# A nanobody against a Marinobacter phage tail assembly protein

The target is a phage tail assembly protein from Marinobacter sp.

Target sequence: MTEDKKLILSTQKSIHKPIEIEIDGKTYQNRPLSRTTFDEVKKYEKDALKGDIEALYNQVQVLFGVPIEVLNKIDVRDINTLITYTMEQIFKSSAKTEKEKAEKNGSKPGQPSSA

Starting nanobody, numbered sequentially along the chain: QVQLQESGGGLVQPGGSLRLSCAASGSIPSNTILGWYRQAPGKQRELVAAILGGSWTKYADSVKGRFTISRDNAKNTVYLQMNSLKPEDTAVYYCTARNLSTNVSYWGQGTQVTVSS

Every structure and effect here is a computed prediction, judged at the binding interface, rather than a measurement.

## CDR2 and the neighbouring loops

We begin with p.Gly54Lys, p.Thr57Met and p.Arg98Asp, and predicted affinity falls far below that of the starting design, our incumbent. The original residues only graze the target: Gly54 at Glu45 and Leu49, Thr57 at Met87, and Arg98 at Phe91 and Ser94. The variant has no reliable pose, so we cannot apportion blame.

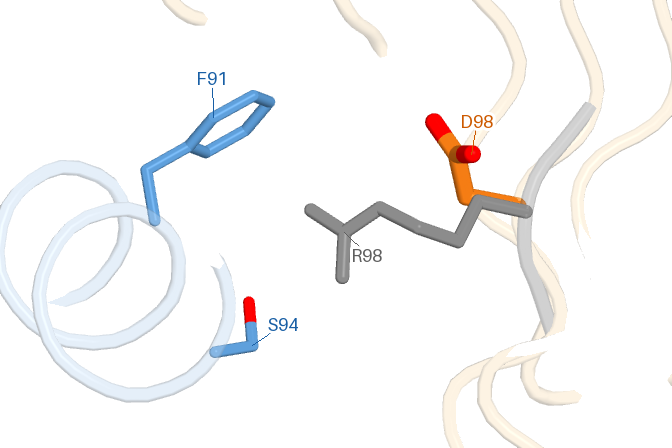
The p.Arg98Asp edit overlaid on the earlier pose near target Phe91 and Ser94, with the old side chain gray, the new one orange and target residues blue. Each close-up shows one of several predicted models, with close polar atoms joined by dashes; the text goes by what most predictions agree on, which may be fewer bonds.

With p.Ser30Val and p.Gly54Pro, modelled binding is reduced. Binder Ser30 hydrogen-bonds to target Asp39 and the backbone of Arg35. Valine lacks its hydroxyl, and proline constrains CDR2. Either might matter, but the placement is too uncertain to say.

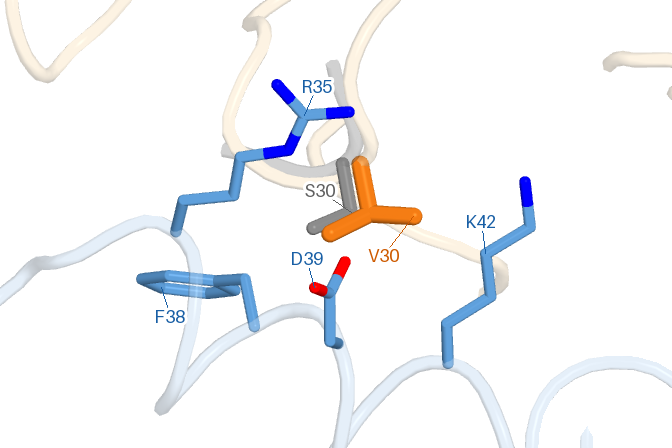
The p.Ser30Val edit overlaid on the earlier pose, near target Arg35, Phe38 and Asp39.

Now take p.Gly54Lys alone. The predicted grip loosens greatly, again without a dependable pose. Lysine might seem a natural partner for target Glu45, but I infer that this spot cannot accommodate so long a side chain.

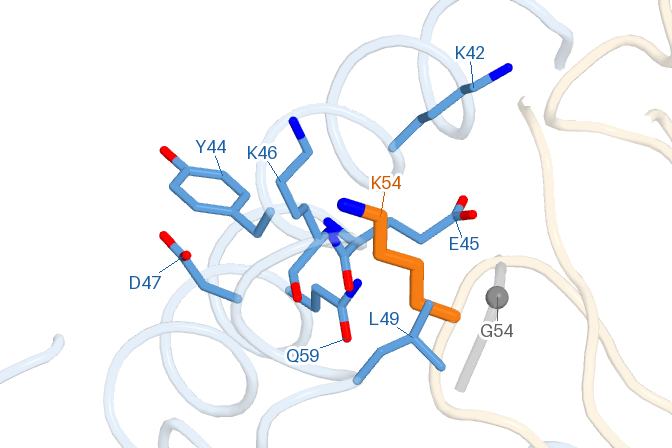
The p.Gly54Lys edit overlaid on the earlier pose, near target Lys42, Glu45 and Leu49.

After p.Asn31Thr, p.Thr57Leu and p.Leu100Met, the nanobody is expected to bind much as before. Binder residue 31 lets go of target Ser34 and Arg35, while Met100 adds Phe38 to its contact with Ile90. The pose shifts, trading hydrogen bonds for a salt bridge from binder Arg71 to target Glu45. Gains and losses may cancel, and the incumbent stays.

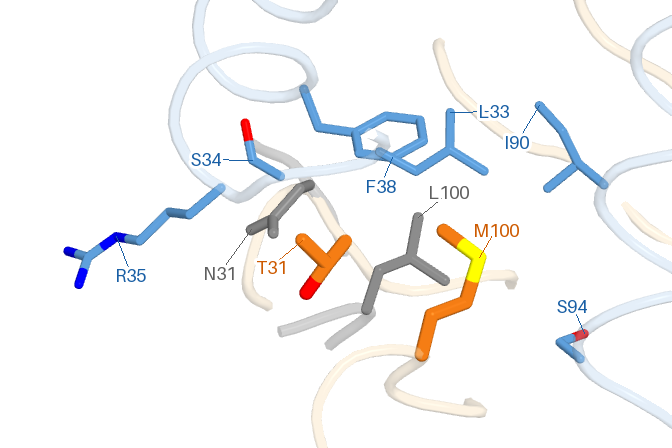
The p.Asn31Thr and p.Leu100Met edits, with target Arg35, Phe38 and Ile90.

## CDR2 against the target helices

The p.Gly53Leu and p.Lys58Leu variant is predicted to bind more tightly than the incumbent. Leu53 rests on target Val41, which glycine only brushed. Leu58 keeps lysine's partners, target Met87, Glu88 and Phe91, and plausibly suits that largely oily surface better. The pose moves, and binder Ser30 loses its bonds to the target backbone. We carry both edits forward.

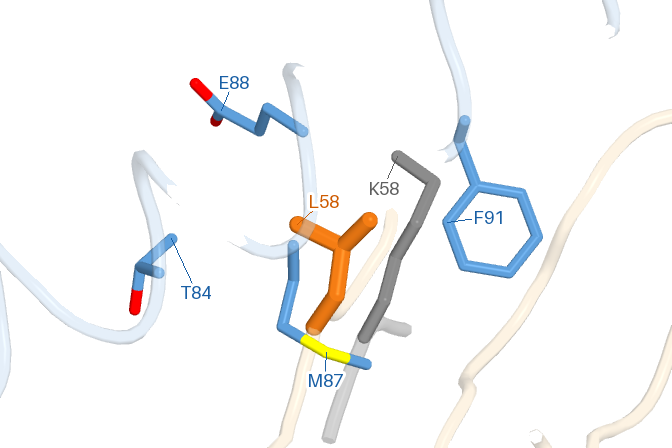
The p.Lys58Leu edit, with target Met87, Glu88 and Phe91.

For this binder, p.Leu53Arg with p.Trp56Met greatly hinders predicted binding. No trustworthy pose emerges, but consider what we remove. Binder Trp56 hydrogen-bonds to target Gln59 and lies against Val60, Leu63, Ile83, Thr86 and Met87, a surface methionine is unlikely to cover. Arginine also brings positive charge toward target Lys42.

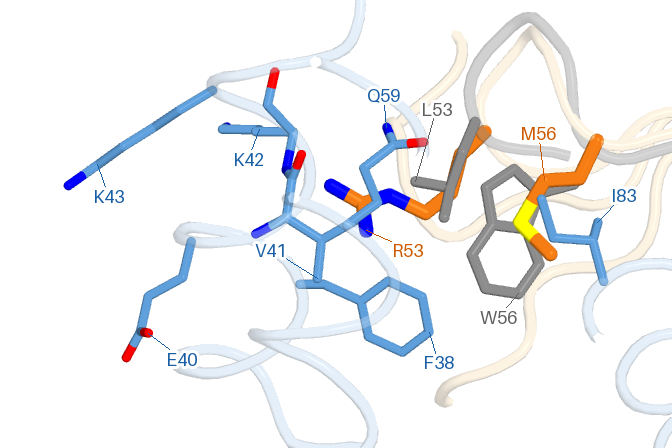
The p.Trp56Met and p.Leu53Arg edits overlaid on the earlier pose, near target Val41, Lys42, Gln59 and Ile83.

With p.Leu53His and p.Leu58Pro, computed affinity is far lower than the incumbent's. Both leucines were making hydrophobic contacts. Histidine is more polar, and proline may distort the backbone, though the unsettled pose confirms neither explanation.

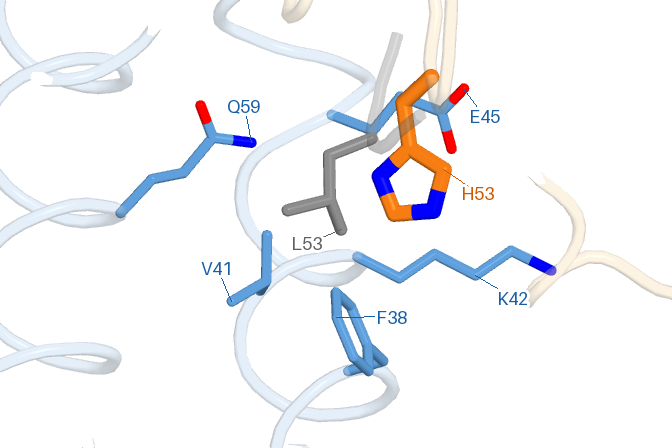
The p.Leu53His edit, with target Phe38, Val41 and Lys42.

Following p.Leu53Met, p.Gly54Ser and p.Ser101Glu, modelled binding improves. In a shifted pose, Met53 reaches target Phe38 as well as Val41. Ser54, presumably small enough to fit, meets target Leu49 and forms backbone and side-chain hydrogen bonds with Glu45. Glu101 touches target Ser34, where serine had no steady partner. The three share the credit and enter the incumbent.

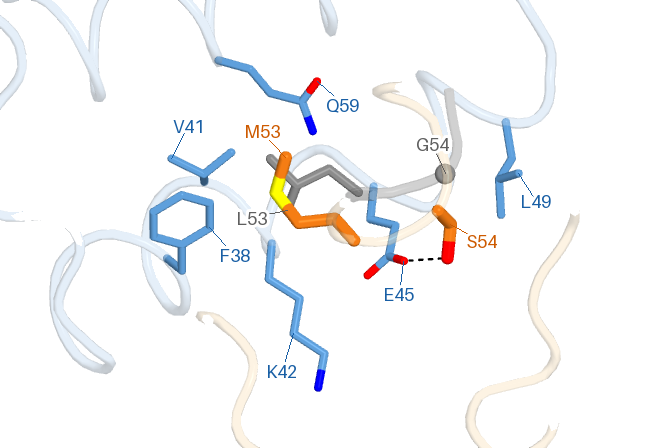
The p.Leu53Met and p.Gly54Ser edits, with target Phe38, Val41, Glu45 and Leu49.

## CDR1, CDR2 and the surfaces around Phe38 and Phe91

We alter the binder by p.Asn31Leu and p.Leu58Phe, and its predicted hold weakens sharply. Residue 31 loses a hydrogen bond to the backbone of target Leu33 and its packing on Ser34 and Arg35. Binder Ser30 loses its bond to Asp39. Phe58, although larger than leucine, no longer meets target Phe91, so shape may matter more than bulk.

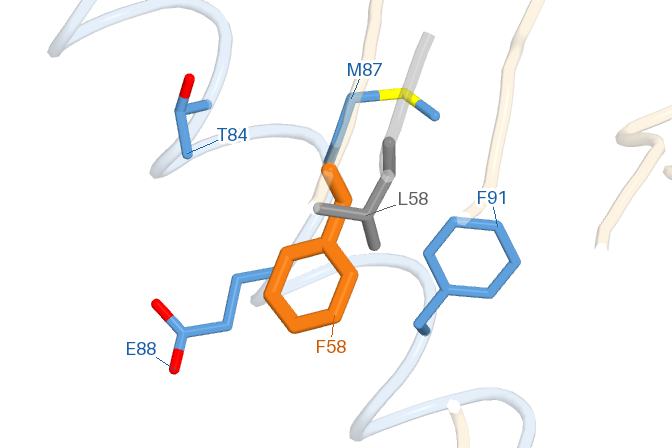
The p.Leu58Phe edit, with target Met87, Glu88 and Phe91.

After p.Ser54Ala and p.Ser55Asn, the nanobody is expected to bind tighter. Ala54 keeps the backbone bond to target Glu45, suggesting that the hydroxyl is dispensable. Where Ser55 only skimmed the target, the longer Asn55 lies against Glu45 and Leu49 and hydrogen-bonds to Gln59. This becomes the incumbent.

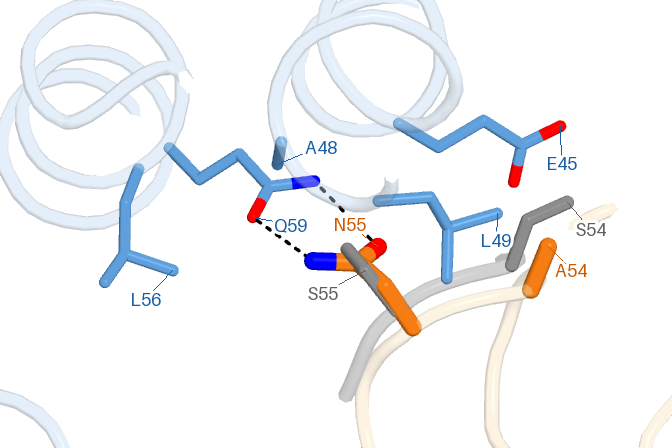
The p.Ser55Asn and p.Ser54Ala edits, with target Glu45, Leu49 and Gln59.

The p.Ile33Leu variant should, by prediction, bind about as well as the incumbent. Both isomers lean on target Phe91, which apparently accepts either branching pattern. We keep isoleucine.

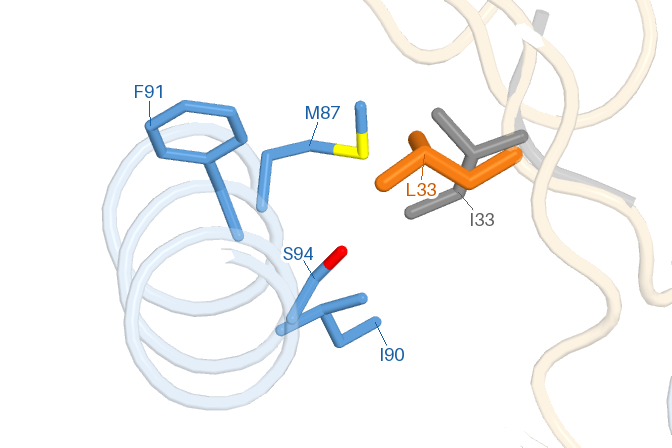
The p.Ile33Leu edit, with target Ile90 and Phe91.

Together, p.Met53Leu and p.Asn103Asp are roughly neutral for computed binding. Leu53 keeps target Val41 and Lys42 but gives up Phe38. Asp103 stays on target Thr97 and adds a backbone hydrogen bond to Lys101, while binder Glu101 pairs with target Arg35. These exchanges seem to balance, and the incumbent stands.

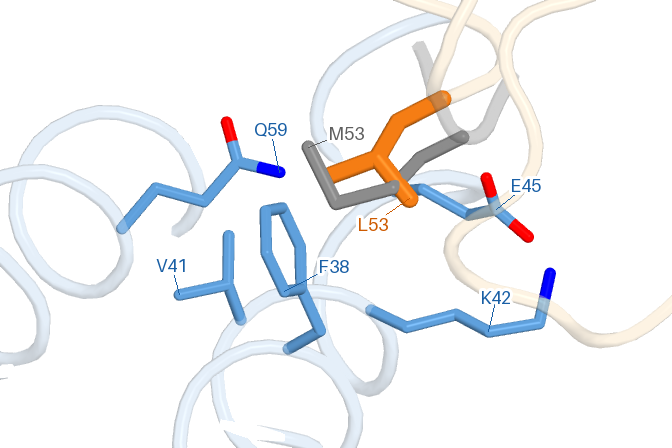
The p.Met53Leu edit, with target Phe38, Val41 and Lys42.

## CDR2 and CDR3, from Gln59 to Thr97

With p.Met53Gly, p.Asn55Thr and p.Arg98His, predicted affinity is lower than the incumbent's. Glycine abandons the packing on target Phe38, Val41 and Lys42. Thr55 touches target Ala48 and Leu49 but misses the bond to Gln59. His98 gains a hydrogen bond to target Ser94, apparently too little compensation.

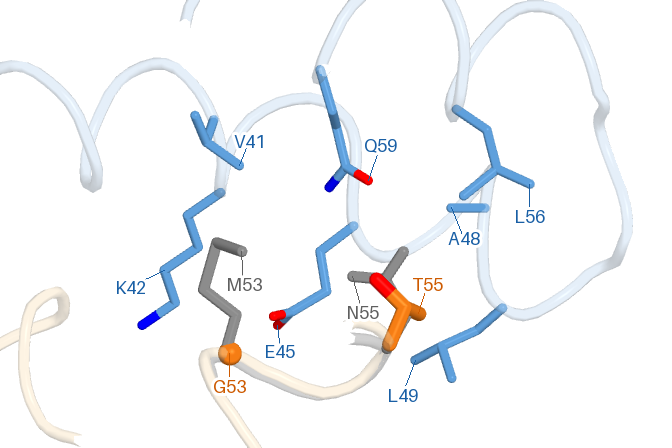
The p.Asn55Thr and p.Met53Gly edits, with target Val41, Leu49 and Gln59.

Modelled binding after p.Ile33Leu, p.Asn55Gly and p.Thr102Ile is greatly reduced. The first edit was neutral alone, and binder residue 102 has no steady partner before or after. Suspicion therefore falls on Gly55, which gives up target Glu45, Leu49 and Gln59, although CDR1 also loses contacts.

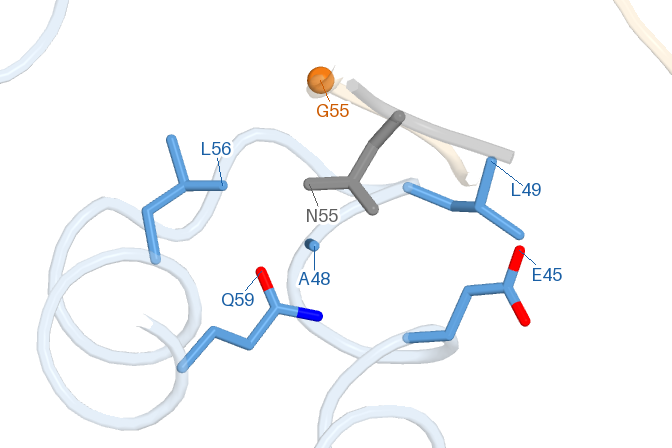
The p.Asn55Gly edit, with target Glu45, Leu49 and Gln59.

Next come p.Ala54Asn and p.Leu58Asn, and the predicted grip is much looser. No convincing pose forms. Asparagine may crowd target Glu45 from binder position 54, and at 58 it offers a polar amide to Met87 and Phe91, where leucine packed.

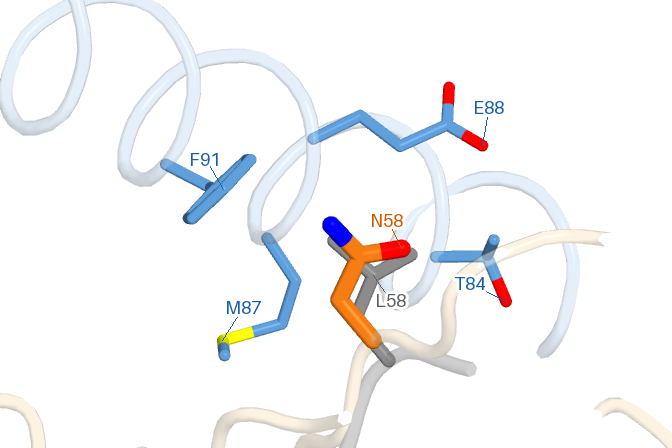
The p.Leu58Asn edit, with target Met87, Glu88 and Phe91.

After p.Thr57Ser and p.Leu58Asp, the nanobody is expected to bind more loosely. Residue 57 still just grazes target Met87. Asp58 retains only Phe91, perhaps because it is short and shares the charge of target Glu88. The pose shifts, taking binder Leu47 off Phe91 and Leu52 off Met87.

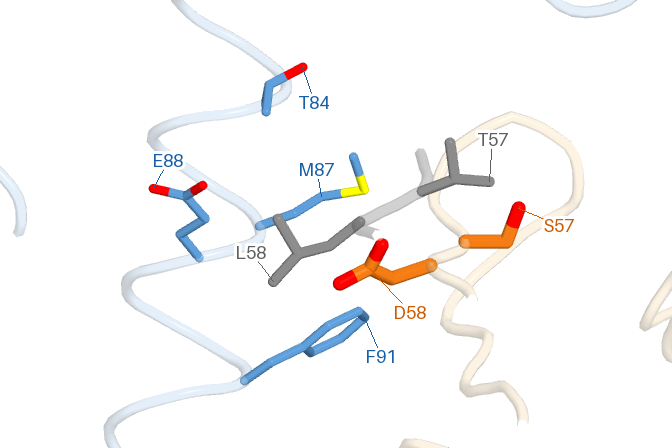
The p.Leu58Asp and p.Thr57Ser edits, with target Met87, Glu88 and Phe91.

The p.Asn103Met variant is predicted to bind more tightly than the incumbent. Asparagine touched only target Thr97, whereas methionine spans Ser94 and Thr97. Binder Glu101 pairs with target Arg35, and Ser30 loses its bonds to the target backbone. That salt bridge also appeared in the neutral Asp103 design, so methionine's wider packing is the likelier cause. We keep this edit.

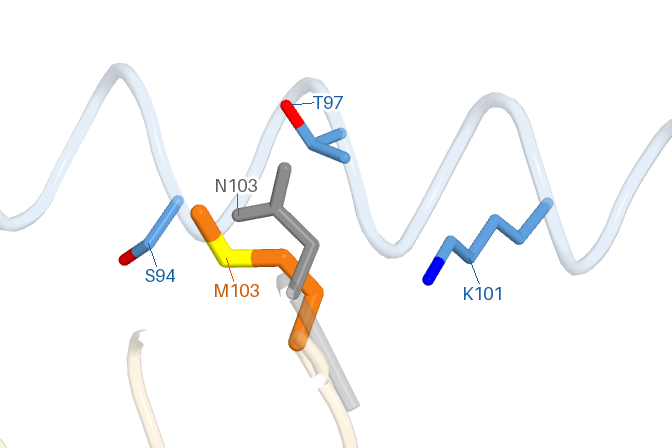
The p.Asn103Met edit, with target Ser94, Thr97 and Lys101.

## What this target wants

That design is the best overall, carrying p.Gly53Met, p.Gly54Ala, p.Ser55Asn, p.Lys58Leu, p.Ser101Glu and p.Asn103Met. Its predicted binding is far better than at the start, with moderate confidence in the interface.

Final sequence: QVQLQESGGGLVQPGGSLRLSCAASGSIPSNTILGWYRQAPGKQRELVAAILMANWTLYADSVKGRFTISRDNAKNTVYLQMNSLKPEDTAVYYCTARNLETMVSYWGQGTQVTVSS

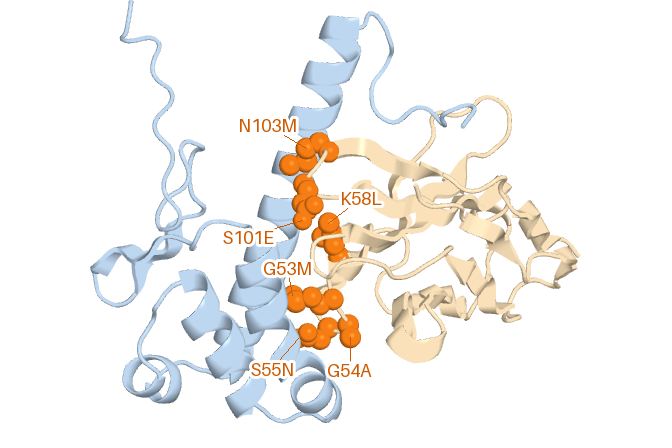
The final complex, with the target pale blue, the binder pale orange and side chains that differ from the start as orange spheres.

The predictions favor an interface built around CDR2. Binder Trp56 supplies a broad ring and a hydrogen bond to target Gln59. Position 53 suits methionine or leucine against target Val41. Position 54 suits alanine or serine, with its backbone bonded to target Glu45, and position 55 suits asparagine reaching Gln59. Leucine at 58 covers target Met87 and Phe91, with binder Ile33, Leu47 and Ala50 also meeting Phe91.

Around that core, the models favor keeping polar Ser30 and Asn31 in CDR1. In CDR3 they favor a hydrophobic residue at 100 against target Ile90, and methionine at 103 along Ser94 and Thr97. Binder Glu101 and Arg98 complement target Arg35 and Glu98, respectively.

The clearest thing to avoid is lysine at 54. The predictions also disfavor proline or asparagine there, glycine or polar residues at 53, glycine or threonine at 55, losing Trp56, and polar, aromatic or proline replacements for Leu58. Those edits all came in combinations, so each is a more tentative warning.